Client: The target is L-rhamnose mutarotase from Sphingomonas, and my binder is a nanobody, numbered sequentially along its chain.

Target sequence: MTRALFALDLDNDPELIAAYEARHAPGSVWPEIVHDIRQRGYREMEIWRVANRLVMLAEIVPEGLTPSAPELQPIIDQWESEMDAYQRPIASGSPKWLPMTRIFALDEQPAA

Starting nanobody: EVQLVESGGGLVQAGGSLRLSCVASGIIVELTVMAWYRQPPGNERDWVATIIGDITTYADSVKGRFTVSRDNAKNTLYLQMNSLEPEDTATYYCWDFMRDIWGQGTLVTVSS

Predicted complex (target, then binder):
Amino acid sequence: MTRALFALDLDNDPELIAAYEARHAPGSVWPEIVHDIRQRGYREMEIWRVANRLVMLAEIVPEGLTPSAPELQPIIDQWESEMDAYQRPIASGSPKWLPMTRIFALDEQPAA
Amino acid sequence: EVQLVESGGGLVQAGGSLRLSCVASGIIVELTVMAWYRQPPGNERDWVATIIGDITTYADSVKGRFTVSRDNAKNTLYLQMNSLEPEDTATYYCWDFMRDIWGQGTLVTVSS
């Protein structure tokens, strides 16, 4: 199991932020999207927000990463297209969700 | 347009070494989740290694023999393969997990 964090920005518009959160409320994410997430190798996933910044906390099974099933691709594309209305990628030439670098780990520090 | 191009494959005797390259365009390899997979002749693709940020994870069968590295200036992912065994014979692919994009592969043949 590998913990990974990802960042993504939302358009800094309170109405769009609220709509985005409503799209992710329990039961609101399309079942095919939830299925795809689990099948692709995500064991756990949470999305957290402060202002217009999102952080996704994920537990990934690195040896179990797989592509989405081809039959799911059309509905994944539709979901992602709808999410484009809310999301503002942080960096060009990268996926929407940008992997974050861990710069400090307490467990890696000398005993004090 | 996103492209991943593997190179560096070839014929090598058991115990030898090869370094594979995966040159990317249209994405930034540092800013995504990249993996190496291999497909032995007549078999399914098997996971070899994953890199997320600076964290690398390896399949048990290659630990200690294979090393993933990245040259950000050249936008290139590498797989250094040492102590090669006939069972390492496969077509090797790099994969951008976040975008679900594969290279065309490079064939590695390890003779006994």

What is the site like?

Consultant: It combines strand residues of the target, including Ala4 and Phe6, with loops around Pro62 to Pro67 and Ser94 to Pro95, and Arg40 on a helix. All structures and binding effects here are computed estimates, untested by experiment.

Client: The first round is Thr32Gly, in CDR1, where threonine rests against target Pro95. Is the variant better, worse or the same for binding?

Consultant: Worse, by prediction. Glycine only grazes target Pro99, and binder Leu31 loses target Ser94. Removing the side chain probably loosens the loop, so we keep threonine.

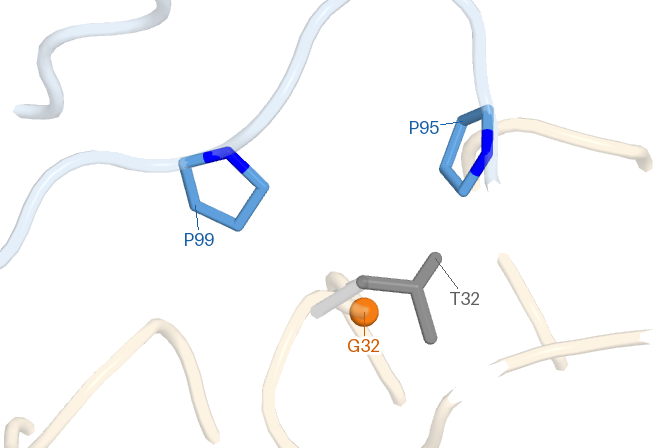
Thr32Gly near target Pro95 and Pro99, with the old side chain gray, the new one orange and target residues blue. In every panel, a dashed line is a polar contact in that particular model; the text goes by what most predictions agree on, which may be fewer bonds.

Client: Thr57 in CDR2 touches target Pro62. Is binding preserved, improved or reduced following Thr57Met?

Consultant: Improved, in the model. Methionine reaches target Thr2 and Ile60, while binder Ile52 and Ile55 gain target Phe6 and Ala4, respectively. A longer, flexible, nonpolar side chain seems to suit these strands, despite lost contacts with target Pro62. This becomes the best design so far.

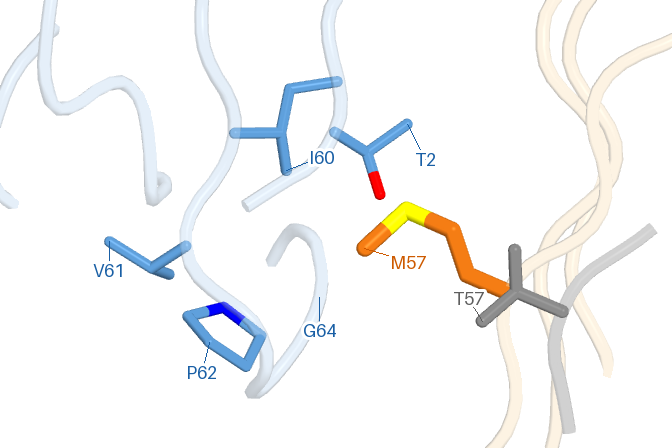
Thr57Met with target Thr2, Ile60 and Pro62.

Client: Leu31 in CDR1 lies against target Ser94. Tell me whether Leu31Gly leaves binding better or worse than the best design so far.

Consultant: Predicted to be much worse. Glycine merely skims target Ser94, Pro95, Leu98 and Pro99, presumably leaving that loop poorly covered.

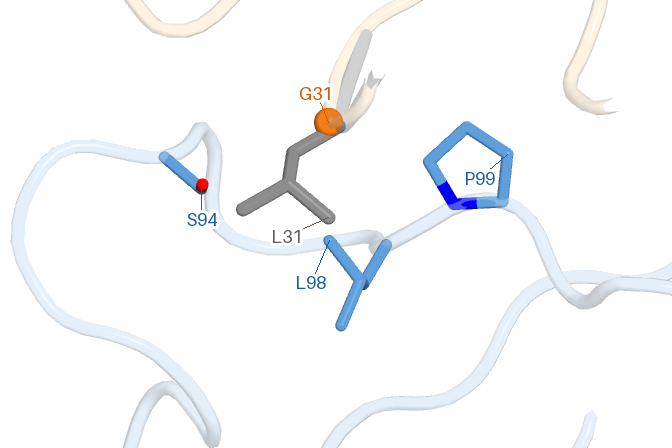
Leu31Gly with target Ser94, Leu98 and Pro99.

Client: Does Leu31Val, replacing that same leucine against target Ser94, affect binding?

Consultant: It seems to: predicted binding weakens. Valine meets target Leu98 instead of Ser94. It is still hydrophobic but perhaps too short to span this loop, so leucine stays.

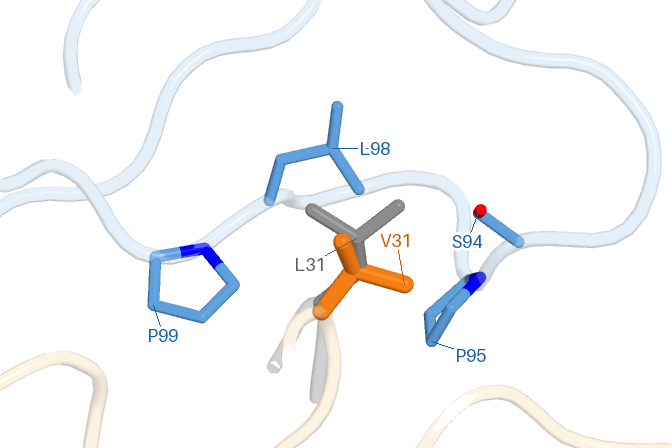
Leu31Val with target Ser94 and Leu98.

Client: Ile52 in CDR2 sits on target Ala4 and Phe6. Is Ile52Thr likely to hurt the interaction?

Consultant: Yes, it likely hurts badly. The model finds no reliable binding arrangement, so the new contacts are unknown. A smaller side chain bearing a hydroxyl plausibly suits this greasy patch poorly.

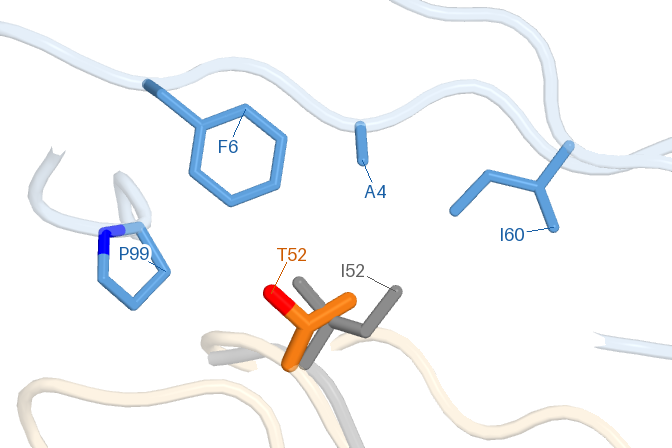
Ile52Thr with target Ala4 and Phe6.

Client: Phe97 in CDR3 contacts target Arg40, Tyr42 and Leu65. What is the net effect of Phe97Val?

Consultant: A predicted net gain, which we carry forward. Valine packs only against target Leu65, but binder Leu31 gains target Leu98, and binder Arg99 hydrogen-bonds to the target's Ser94 backbone. Losing the ring may let the loops settle more comfortably.

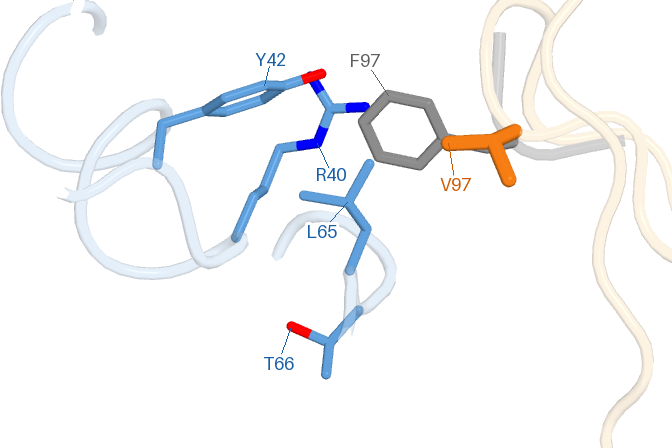
Phe97Val with target Arg40, Tyr42 and Leu65.

Client: Next come Met57Gly and Asp100Met together. Met57 covers target Thr2 and Ile60; Asp100, in CDR3, grazes target Pro67 and Gln73. Better, worse or the same?

Consultant: Far worse, by prediction, with no dependable model of the complex. Losing methionine's strand contacts is a plausible cause, but the two substitutions cannot be separated.

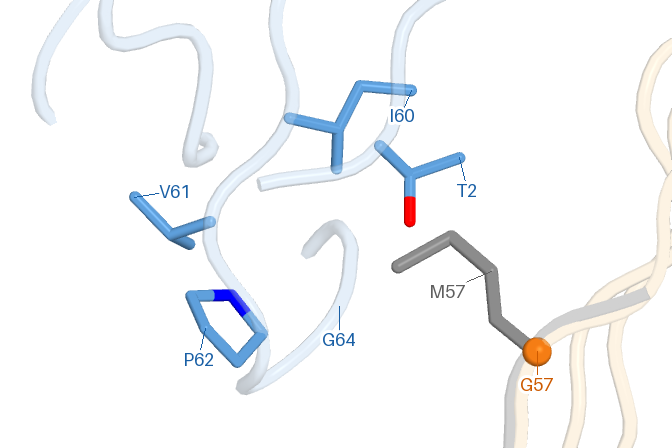
Met57Gly, with the variant overlaid on the earlier design's pose, near target Thr2 and Ile60.

Client: Val33 in CDR1 touches target Phe6. Does Val33Tyr preserve, improve or reduce binding?

Consultant: Computed binding is sharply reduced. Tyrosine contacts target Phe6, Ile60 and Leu65, even hydrogen-bonding to the Leu65 backbone. Yet binder Thr32 loses target Pro95, and binder Met57 loses target Ile60. The ring apparently makes room at its neighbors' expense.

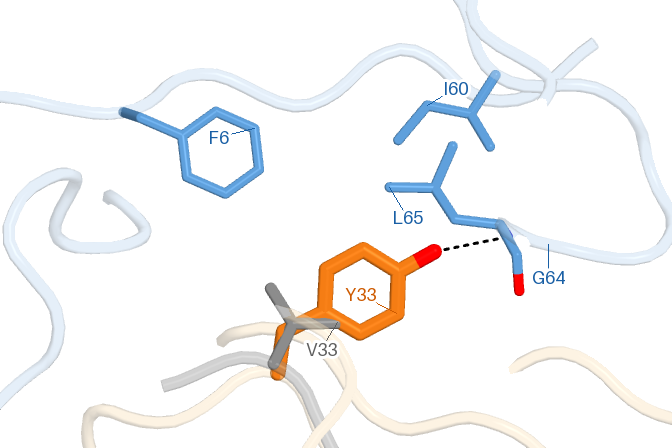
Val33Tyr with target Phe6, Ile60 and Leu65.

Client: Asp100 still only brushes target Pro67 and Gln73. Does Asp100Asn leave binding better or worse?

Consultant: Neither; modeled binding looks about equal. Asparagine makes the same faint contacts, suggesting that charge contributes little on so short a side chain. Aspartate stays.

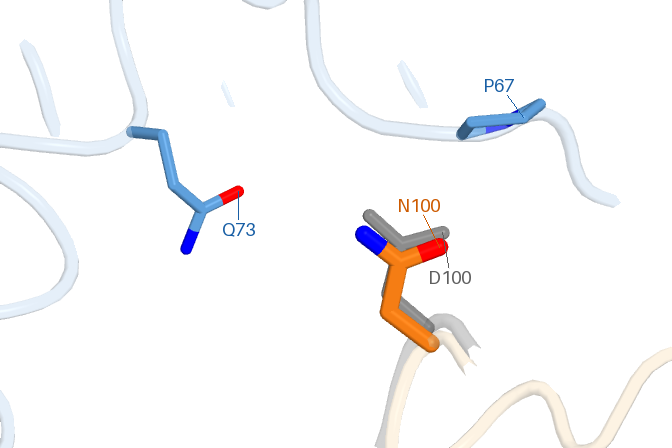
Asp100Asn with target Pro67 and Gln73.

Client: With Val97 in place, Leu31 touches both target Ser94 and Leu98. Does Leu31Gly affect binding in this setting?

Consultant: It seems to: binding is expected to weaken. Glycine barely reaches target Pro99, and binder Met98 loses target Phe6. Small gains in CDR2 apparently cannot replace leucine's coverage.

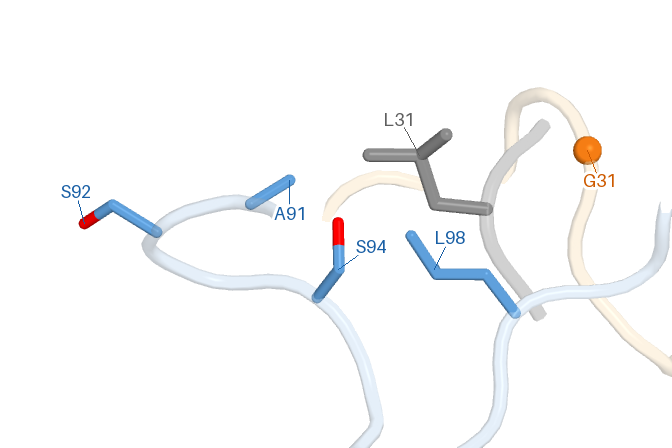
Leu31Gly with target Ser94 and Leu98.

Client: Gly53 in CDR2 skims target Pro99, and Asp100 skims target Pro67 and Gln73. Is Gly53Ala with Asp100Glu likely to hurt?

Consultant: No, it should actually help, and the pair joins the best design so far. Alanine lightly touches target Pro99, Met100 and Thr101. Glutamate packs against target Arg40, Pro67 and Ser68, forming a salt bridge with Arg40 and hydrogen bonds to Ser68's side chain and backbone. Binder Val97 also gains a backbone hydrogen bond to target Arg40. Glutamate's extra carbon may supply the reach, though neither substitution is tested alone.

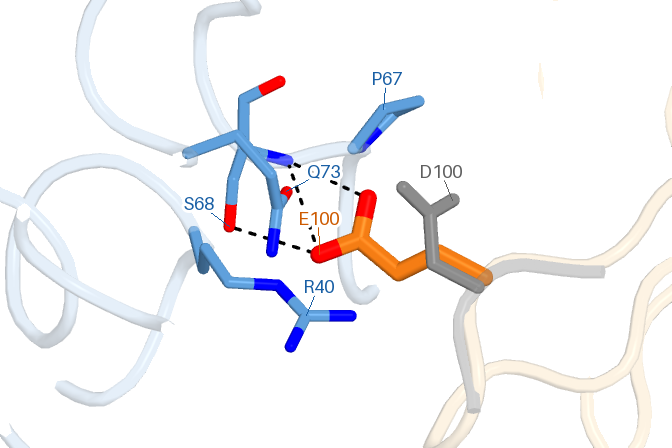
Asp100Glu with target Arg40, Pro67 and Ser68.

Client: Ile27 in CDR1 hardly touches target Gly93. What is the net effect of Ile27Pro?

Consultant: A large predicted loss. Proline is just as peripheral, but binder Leu31 and Thr32 lose their hold on target Ser94, Leu98 and Pro95. Its constrained backbone probably reshapes CDR1.

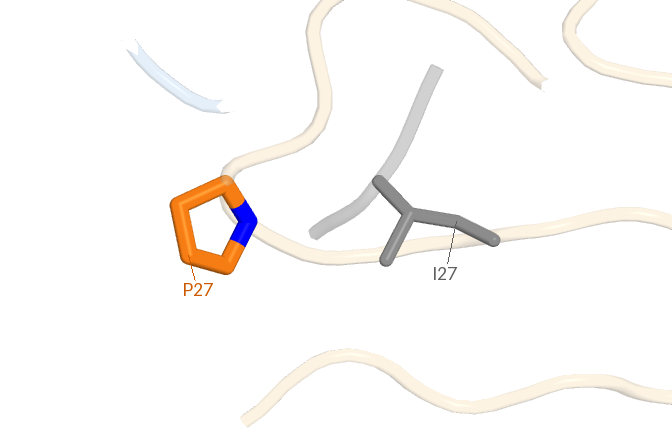
Ile27Pro, with the old binder overlaid on the new pose and no target residue near enough to draw.

Client: Back to Leu31, against target Ser94 and Leu98. Is Leu31Tyr better, worse or the same?

Consultant: About the same, by prediction. Tyrosine keeps both contacts and adds target Ala91. There seems to be room for a ring but no reward for it, so leucine remains.

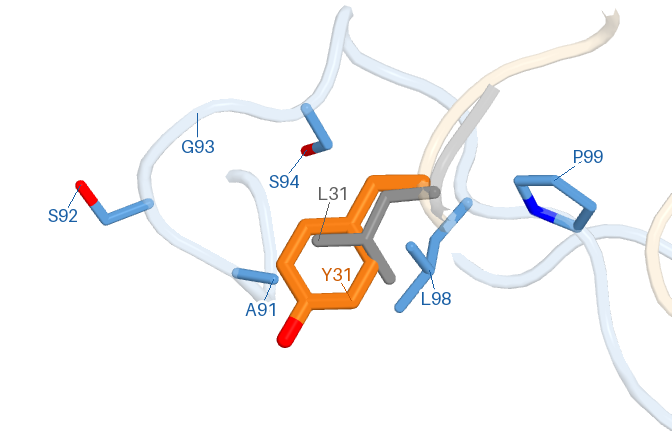
Leu31Tyr with target Ala91, Ser94 and Leu98.

Client: Glu100 pairs with target Arg40, hydrogen-bonds to Ser68 and touches Pro67. Is binding preserved, improved or reduced following Glu100Trp?

Consultant: Greatly reduced, in the model. Tryptophan lies against target Pro67, Ser68 and Pro70 without the salt bridge or hydrogen bonds, and binder Leu31 loses target Leu98. A bulky ring probably fits this partly polar spot badly.

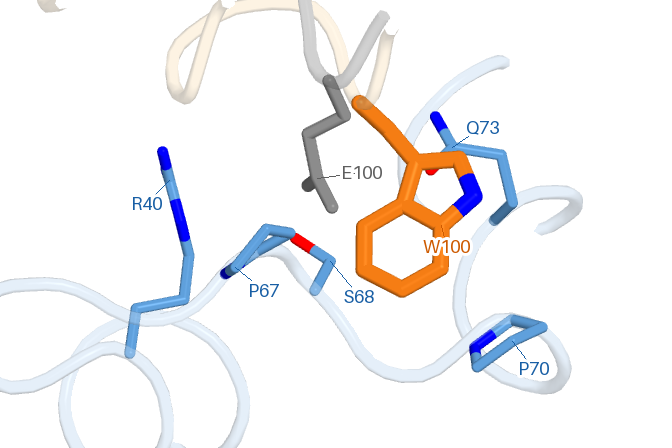
Glu100Trp with target Arg40, Pro67, Ser68 and Pro70.

Client: Ala53 brushes target Pro99, Met100 and Thr101, while Trp95 in CDR3 rests on target Thr66 and Pro67. Does Ala53Leu with Trp95Asp leave binding better or worse?

Consultant: Predicted to be far worse, with no trustworthy pose. Aspartate would replace broad ring packing with a charge, and leucine might crowd the target. Either could be responsible.

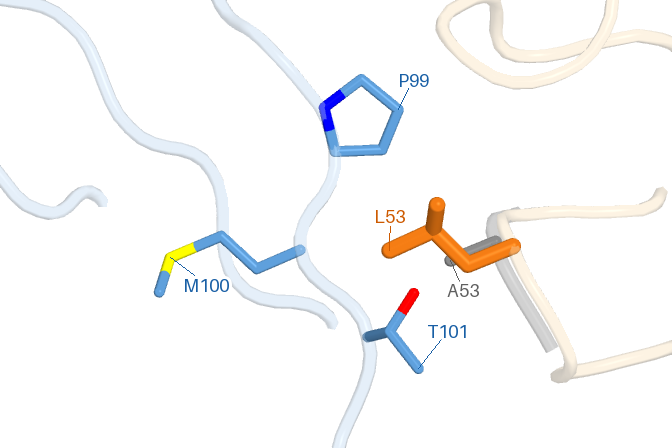
Ala53Leu, with the variant overlaid on the earlier design's pose, near target Pro99, Met100 and Thr101.

Client: Met98 in CDR3 leans on target Pro95. Does Met98Asp affect binding?

Consultant: It doesn't appear to, in the model. Aspartate only grazes target Arg40, Tyr42, Pro95 and Trp97. Binder Thr32 loses target Pro95, while binder Ala53 gains target Pro99. The contacts don't clearly explain the tie, and methionine stays.

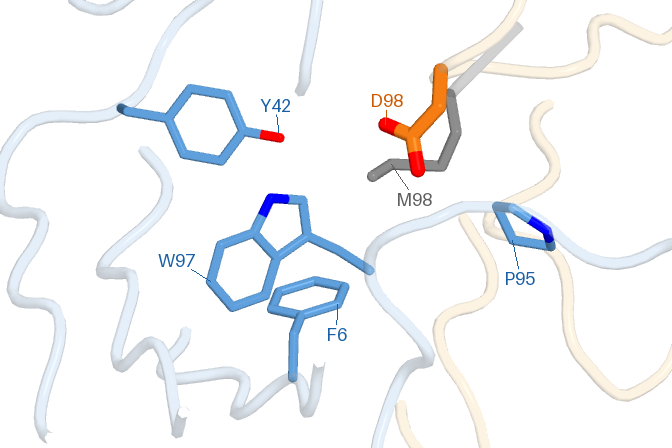
Met98Asp with target Tyr42, Pro95 and Trp97.

Client: Asp54 in CDR2 skims target Thr101 and Arg102, and Glu100 engages target Arg40, Pro67 and Ser68. Is Asp54Thr with Glu100Asp likely to hurt?

Consultant: No, the predicted interaction stays about the same. Threonine grazes target Thr101, while aspartate gives up the salt bridge and hydrogen bonds, barely meeting target Pro67 and Gln73. Either those bonds matter less than they appear to, or threonine compensates. We adopt neither substitution.

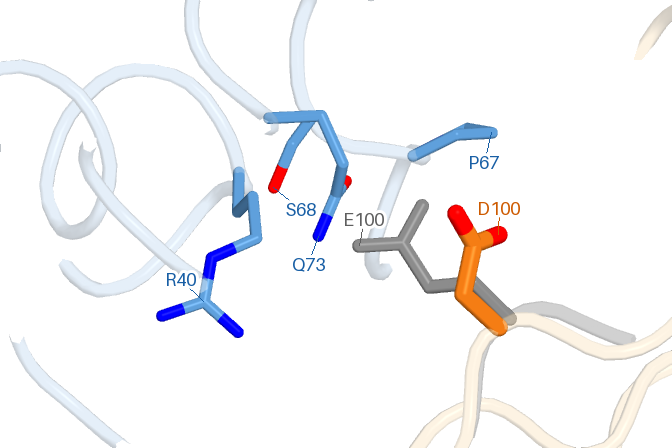
Glu100Asp with target Arg40, Pro67, Ser68 and Gln73.

Client: Val33 contacts target Phe6, and Met98 contacts target Pro95. What is the net effect of Val33Leu with Met98Ile?

Consultant: A large computed loss. Both contacts survive, and leucine adds target Pro99, so the contacts offer no explanation. Crowding at position 33 would echo the tyrosine result, but isoleucine's branched shape could also be responsible.

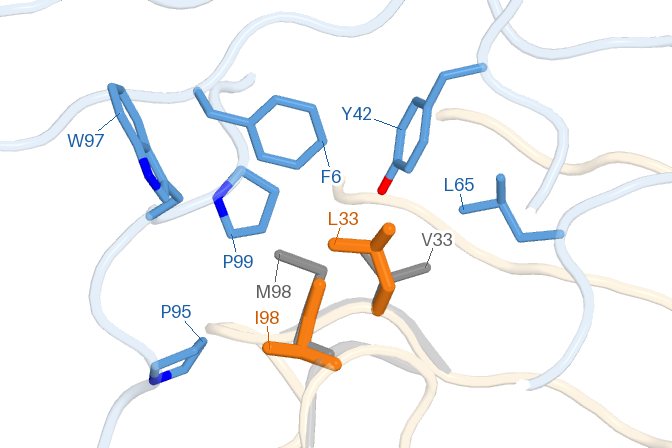
Val33Leu and Met98Ile with target Phe6, Pro95 and Pro99.

Client: Which design is best overall, then?

Consultant: The one carrying Gly53Ala, Thr57Met, Phe97Val and Asp100Glu. Its interface is confidently modeled, and it is predicted to bind far better than the starting nanobody.

Final nanobody: EVQLVESGGGLVQAGGSLRLSCVASGIIVELTVMAWYRQPPGNERDWVATIIADITMYADSVKGRFTVSRDNAKNTLYLQMNSLEPEDTATYYCWDVMREIWGQGTLVTVSS

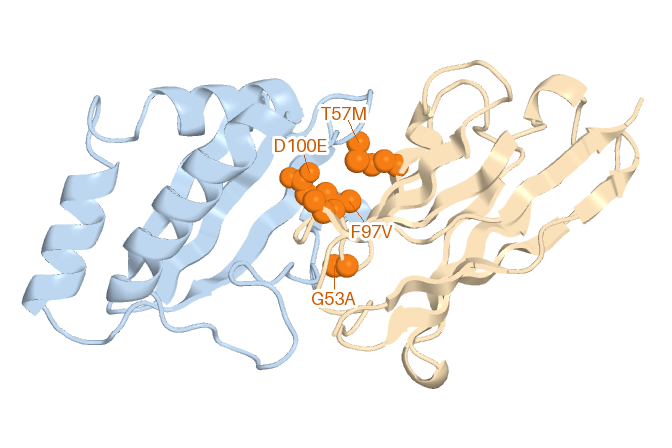
The final complex, with the target pale blue, the binder pale orange and side chains that differ from the start as orange spheres.

Client: What does this target want from a binder?

Consultant: The predictions favor well-fitted hydrophobic side chains on the target's strands: binder Ile52 on Ala4 and Phe6, Met57 on Thr2 and Ile60, and compact Val33 on Phe6. The target loop around Ser94 prefers leucine or tyrosine at binder position 31, with Thr32 alongside. Against target Leu65, valine at binder position 97 does better than phenylalanine. Binder Trp95 covers target Thr66 and Pro67, though its contribution is never isolated.

Glutamate at binder position 100 reaches target Arg40 and Ser68, and is favored together with Ala53, but its salt bridge may be dispensable. Binder position 98 tolerates aspartate.

In the binder, the predictions argue against shrinking positions 31 or 32, threonine at 52, proline at 27, tyrosine at 33 and tryptophan at 100. Extra contacts at one position offer little if its neighbors lose their fit.